Designing a minibinder against CheX

The binder covers a mostly helical face of the bacterial chemotaxis protein CheX, where exposed hydrophobic side chains lie among polar and charged ones and loops line the edges. Every structure and binding outcome here is a computed prediction, and none comes from an assay.

Target sequence: MQVNSEQAILESASRVFETSAFLSVAPLHGNEELADPDQSATMTFRGAAAGRVSLRVSSEMLDMIANNLLEPSEDPNEQAQRRGDVLKEMLNMLCGNLLTEFFGAEPVFDLSPPELLGNDELPPPSSQDMHRLLMNVEDTLAEVLFEVQERTNC

Starting binder, 63 residues: MRVSVDVAGVRFSFDARNDFEARLVRGHGARLEEYARSPERREREREARERFSAFQDLLERRR

The binder meets this surface with two helices and the tail that follows them. Each variant mutates the template, meaning the best design so far, and is judged against it.

1. Q: After p.Arg51Ile + p.Arg62Ala, how well should the binder bind? A: Probably better than before. In the second helix, Arg51 lay against target Phe22, while isoleucine only grazes Phe22 and Thr19. In the tail, Arg62 hydrogen-bonded to target Thr100 and the backbone of Gly104 and Pro107, while alanine rests on Asn92. Binder Arg23 gains a salt bridge to target Glu78, but with so much contact lost, the improvement has no clear explanation. Both mutations enter the template.

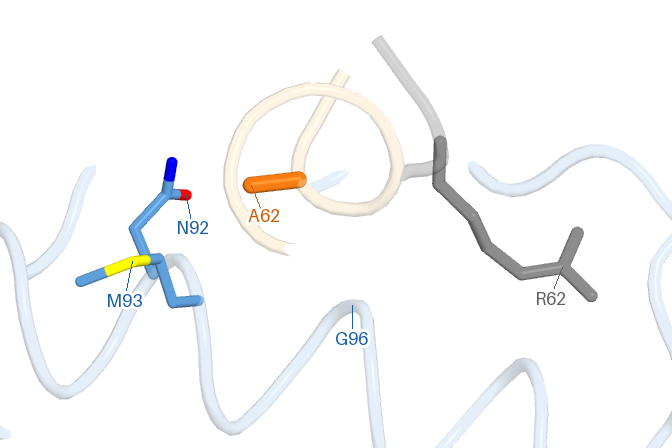
The p.Arg62Ala site near target Asn92, Met93 and Gly96, with the old binder laid onto the new pose, the old side chain gray, the new orange and the target's residues blue. Dashes in these pictures mark polar contacts in a single prediction; a bond that most other predictions lack is treated as absent in the text.

2. Q: Would p.Arg31Tyr + p.Leu58Ile hurt the predicted grip on the target? A: No, it should improve it. In the first helix, Tyr31 keeps arginine's contact with target Phe22 and trades a hydrogen bond to Asn68 for packing. In the second, Ile58 keeps leucine's contacts with target Val16, Thr19, Met93 and Asn97, adding Arg15 and a backbone hydrogen bond to Asn97. Either may fit these partly hydrophobic patches more snugly. Both are carried forward.

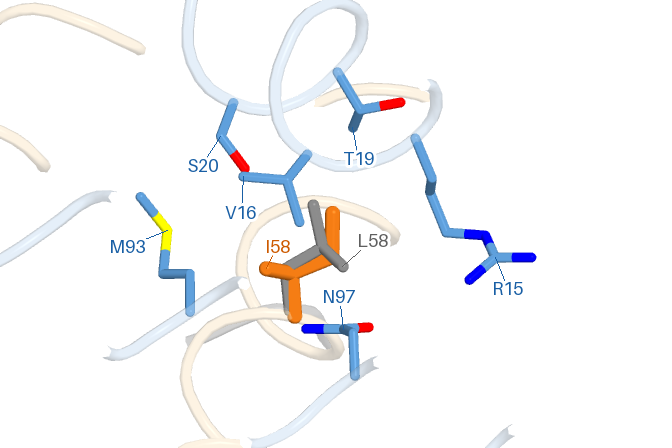
The p.Leu58Ile site among target Val16, Thr19, Met93 and Asn97.

3. Q: Before p.Phe20Tyr + p.Gly27Phe goes on an order sheet, is it expected to hurt binding? A: Yes, predicted binding suffers badly, and the model cannot place the binder reliably. In the template's first helix, Phe20 sits against target Leu70, Asp85 and Val86, and Gly27 skims Asn68 and Leu69. An added hydroxyl or a new ring could crowd either spot. The template stays.

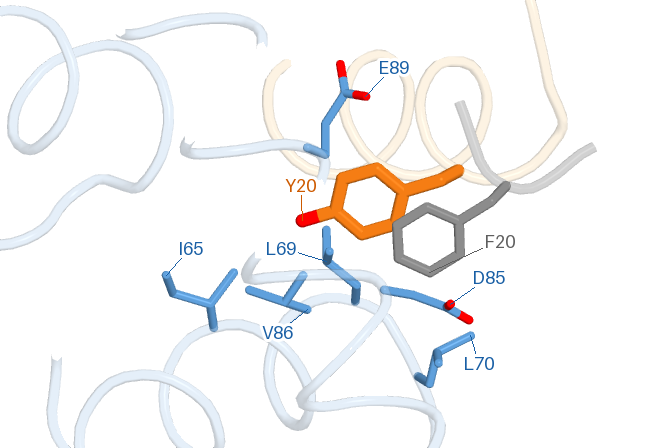
The p.Phe20Tyr site beside target Leu70, Asp85 and Val86.

4. Q: Verdict on p.Gly27Pro + p.Tyr31Glu? A: Strongly detrimental in the prediction, with no dependable bound arrangement. Proline lacks the backbone hydrogen a helix needs and may distort the binder beside target Asn68 and Leu69. Glutamate puts a charge where tyrosine's ring covered target Phe22. Either could be responsible, and neither is kept.

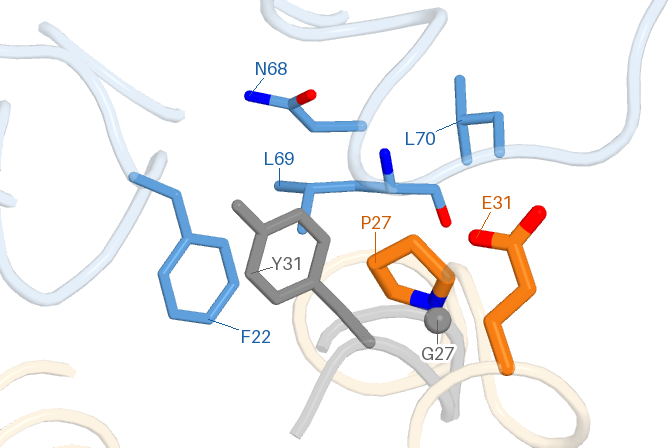
The p.Tyr31Glu + p.Gly27Pro variant laid onto the template's pose, near target Phe22, Asn68 and Leu69.

5. Q: With p.Arg23Phe + p.Leu59Ile, how does predicted binding compare? A: It is probably far weaker, and the binder's position becomes uncertain. Arg23, in the first helix, touched target Leu70 near the like-charged Arg82, while Leu59, in the second, touched Met93. The isoleucine swap is chemically modest, so a rigid ring at this charged edge of the site is the likelier culprit. The template is unchanged.

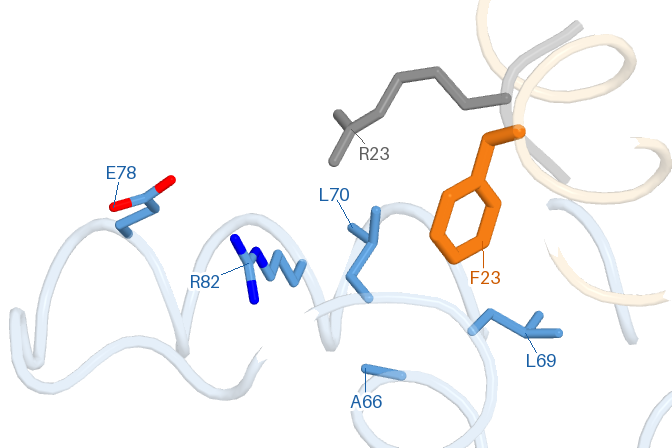
The p.Arg23Phe site near target Leu70, Glu78 and Arg82.

6. Q: Would p.Arg17Glu + p.Glu21Arg + p.Gln56Leu + p.Leu59Ile loosen the modelled grip? A: No, it should tighten it. In the first helix, Glu21 faced the like-charged target Glu89, and Arg21 now forms a salt bridge there. That reversal plausibly helps, although it is not tested alone. Ile59 retains the contact with target Met93, so isoleucine is acceptable here. Loop position 17 gives up a faint touch on target Asn92, and position 56 makes no lasting contact either way. All four join the template.

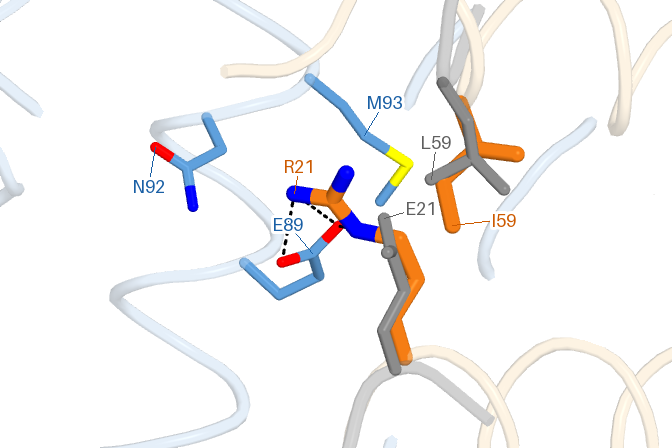
The p.Leu59Ile + p.Glu21Arg sites with target Glu89, Asn92 and Met93.

7. Q: Before ordering p.His28Phe + p.Ile58Thr, should we expect harm to binding? A: Yes, a severe predicted loss, with no trustworthy docking. His28, in the first helix, hydrogen-bonded to the backbone of target Thr19 while nestling among Ser20, Phe22 and Leu69. Phenylalanine cannot make that bond. Threonine, smaller and more polar than isoleucine, may also cover target Val16 and Met93 poorly. Both are dropped.

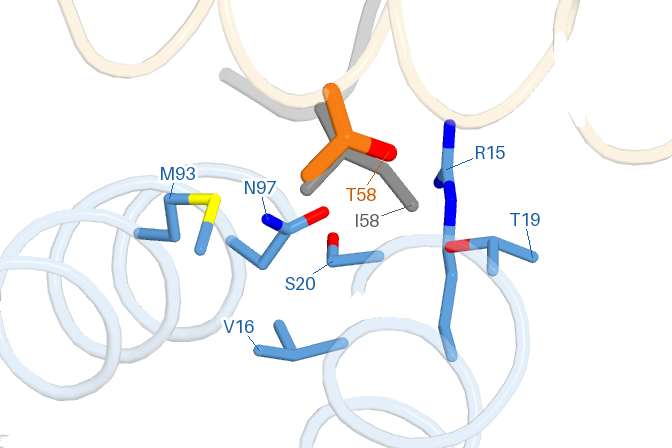
The p.Ile58Thr site among target Val16, Thr19, Met93 and Asn97.

8. Q: What is the verdict on p.Glu45Gln + p.Glu60Arg? A: Beneficial, by prediction. Both positions lie in the second helix, and neither holds a lasting contact with the target before or after, so the contacts do not explain the gain. The more positive overall charge might matter, as might an effect on the helix itself. The template takes both mutations.

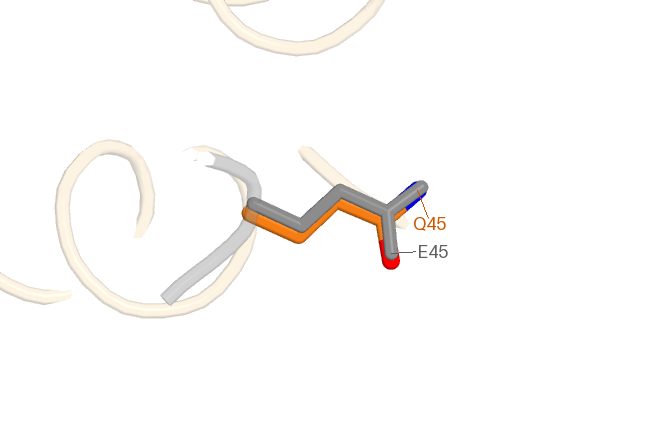
The p.Glu45Gln site, with no target residue close enough to be drawn.

9. Q: After p.Phe55Tyr + p.Arg61Gly, how well should the binder hold on? A: Probably less well than before. Tyr55 meets target Ser20 as phenylalanine did. At the end of the same helix, Arg61 lay along target Gly96, Asn97 and Thr100 and hydrogen-bonded to Asn97, whereas glycine merely brushes Gly96 and Asn97. That loss is the more evident cause, though tyrosine is not cleared. The template stands.

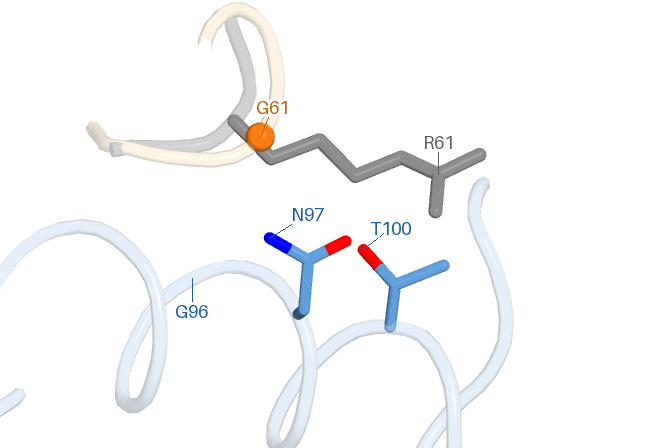
The p.Arg61Gly site beside target Gly96, Asn97 and Thr100.

10. Q: Would p.Arg21Asn + p.Ala54Leu hurt the computed grip? A: Yes, it should weaken binding greatly. Asn21 still reaches target Glu89, but a neutral hydrogen bond replaces the salt bridge, which suggests that the charge matters. Leu54, in the second helix, only grazes target Thr19, like the alanine before it. Binder Ile58 and Arg63 also lose contact with target Val16 and Leu111, respectively. Neither mutation is adopted.

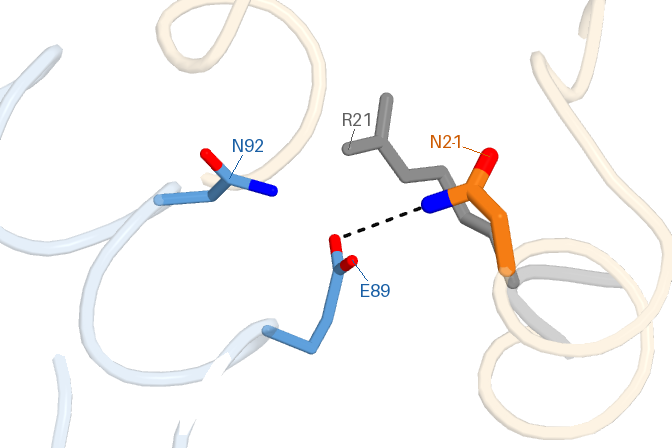
The p.Arg21Asn site with target Glu89 and Asn92.

11. Q: If p.Leu24Met + p.Tyr31Asp goes on the order sheet, is binding expected to suffer? A: Yes, heavily, and no convincing complex is predicted. Leu24, in the first helix, fitted against target Leu69, Leu70 and Glu89, and the more flexible methionine may fill that space less well. Aspartate, like glutamate earlier, replaces the ring over target Phe22 with a charge that probably suits it poorly. The template remains.

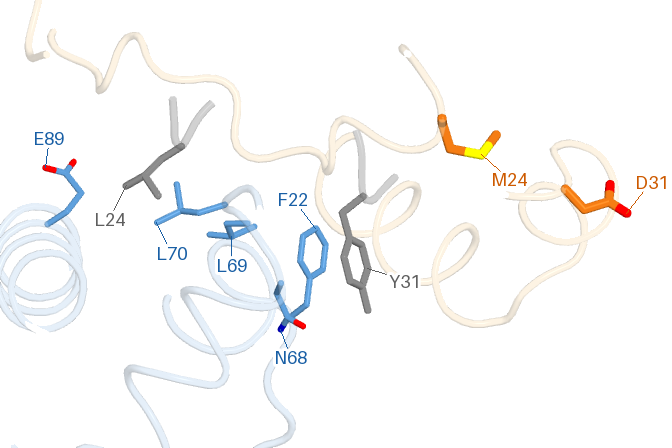
The p.Leu24Met + p.Tyr31Asp variant laid onto the template's pose, near target Phe22, Leu69 and Leu70.

12. Q: Verdict on p.Phe20Tyr + p.Gly27Arg? A: Highly detrimental as modelled, leaving the binder without a credible placement. Tyrosine again brings a hydroxyl toward target Leu70 and Val86, and a large side chain again replaces the glycine beside target Asn68 and Leu69. Because the same positions change together as in variant 3, their effects remain entangled. Both are discarded.

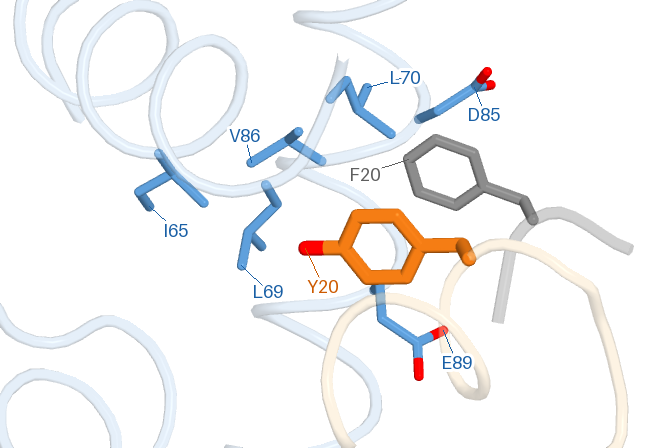
The p.Phe20Tyr site with target Leu69, Leu70, Asp85 and Val86.

13. Q: After p.Arg23Ile + p.Phe55Tyr, how well is the binder expected to bind? A: Probably much less well. In this template, Arg23 leans on target Leu70 and forms a salt bridge with Glu71. Isoleucine loses the bridge and hardly reaches Leu70. The binder shifts, and its Leu24 also parts from target Leu70, while Tyr55 still meets Ser20. Together with variant 5, this suggests that position 23 needs length and charge. The template is retained.

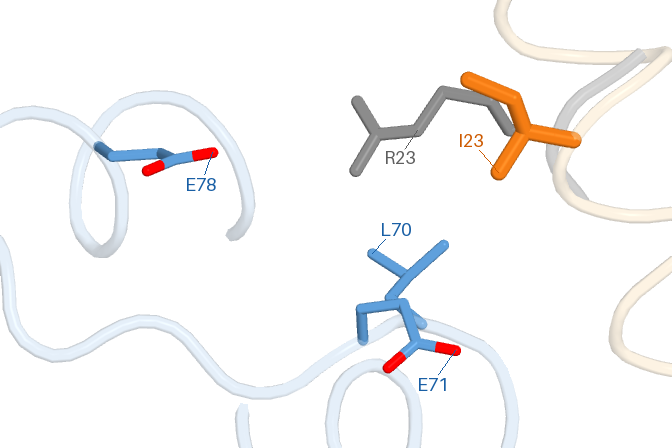
The p.Arg23Ile site near target Leu70, Glu71 and Glu78.

14. Q: Would p.Phe55Leu + p.Arg63Val damage the predicted grip? A: Yes, it should weaken it sharply. Arg63, the last residue, stretched across target Met43, Leu111, Ser112 and Pro113 and hydrogen-bonded to the Leu111 backbone. Valine reaches only Leu111 and Asn92, and its side chain cannot make that bond, so the tail may lose its anchor. Leu55 keeps phenylalanine's contact with target Ser20, but binder Tyr31 leaves target Asn68. Neither change is kept.

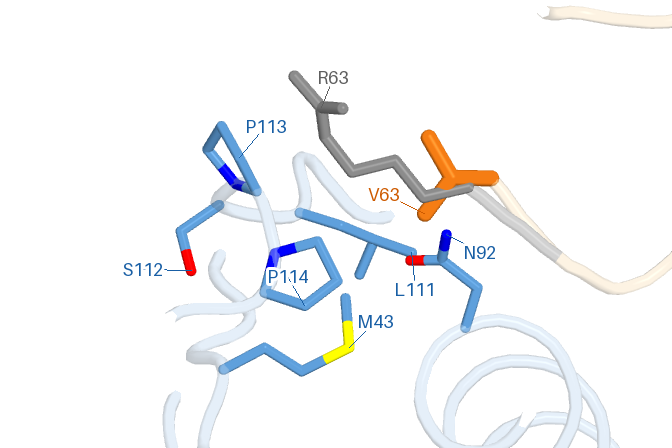
The p.Arg63Val site among target Met43, Asn92, Leu111 and Pro113.

15. Q: Before ordering p.Phe20Tyr + p.Arg21Glu + p.Leu24Ile + p.Ile51Ala, should we expect weaker binding? A: Yes, predicted binding suffers greatly, and the bound geometry is unresolved. Glu21 would face target Glu89 with a like charge instead of a salt bridge. Tyr20 and the differently branched Ile24 could disturb the fit around target Leu70, while Ala51 removes only faint contacts with target Thr19 and Phe22. No single mutation can be blamed, and the template stays.

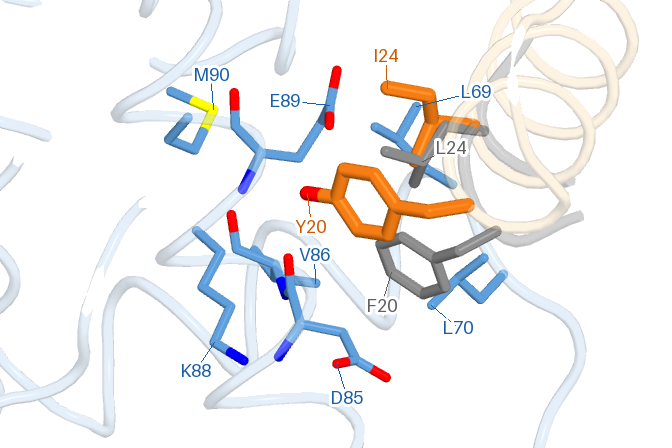
The p.Phe20Tyr + p.Leu24Ile sites laid onto the template's pose, near target Leu69, Leu70, Val86 and Glu89.

16. Q: And the verdict on p.Arg21Glu + p.Leu24Phe + p.Arg26Leu + p.Gly27Ser? A: Very detrimental in the model, which finds no reliable docking. All four lie in the first helix. Glutamate again forfeits the bridge to target Glu89, and phenylalanine and serine may both crowd target Leu69. Arg26 had no lasting target contact to lose. None is carried forward.

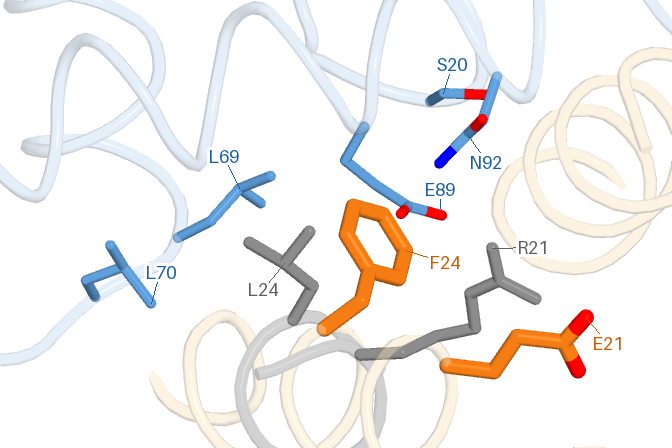
The p.Leu24Phe + p.Arg21Glu sites laid onto the template's pose, near target Leu69, Leu70 and Glu89.

17. Q: After p.Leu24Arg + p.Arg61Ala, how well should the binder bind? A: Probably far less well, with its placement in doubt. Arginine at 24 might reach target Glu89, but it also brings charge against the hydrophobic Leu69 and Leu70. Alanine at 61 cannot supply the side-chain hydrogen bond to target Asn97. Either could account for the loss, and the template is unchanged.

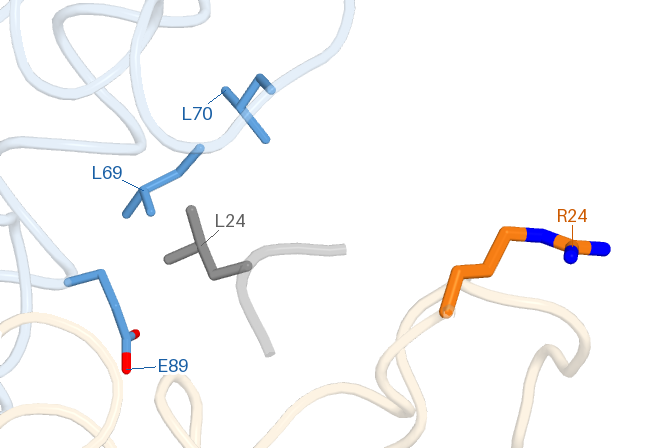
The p.Leu24Arg site laid onto the template's pose, beside target Leu69, Leu70 and Glu89.

The best design is variant 8, which carries the mutations of variants 1, 2, 6 and 8. It is predicted to bind far better than the starting design, with a confidently modelled interface.

Final binder: MRVSVDVAGVRFSFDAENDFRARLVRGHGAYLEEYARSPERRERQREAREIFSAFLDIIRRAR

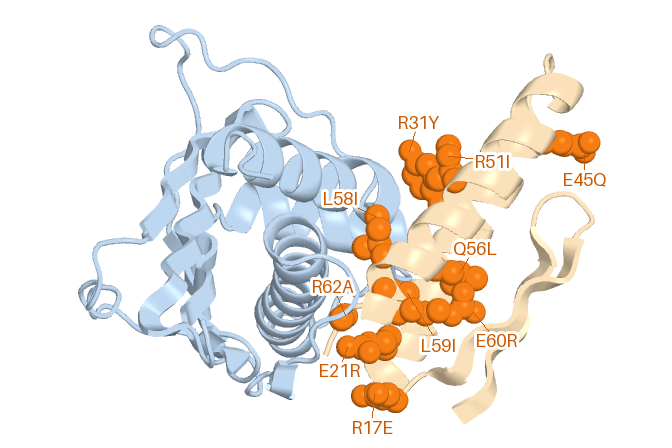
The final complex, with the target pale blue, the binder pale orange and side chains that differ from the start as orange spheres.

Since every variant changes several residues, what this target wants at any one position is an inference. On the binder's first helix, the predictions favor Phe20 and Leu24 as hydrophobic cover for target Leu70 and its neighbors, with a glycine left at 27. They favor His28 for its hydrogen bond to the target's Thr19 backbone, and Tyr31 and Leu32 over target Phe22. Arginines at 21 and 23 suit the acidic target residues Glu89 and Glu71.

On the second helix and tail, they favor Phe55 against target Ser20, aliphatic side chains such as Ile58 and Ile59 around target Met93, and a small Ala62. The long, hydrogen-bonding Arg61 and Arg63 reach target Asn97 and the Leu111 backbone.

The predictions argue against acids at binder positions 21 and 31, hydrophobic replacements at 23, bulk or proline at 27, and short side chains at 61 and 63. Even conservative swaps at 20, 24 and 55 appear only in variants predicted to bind worse, so those residues are best left as they are.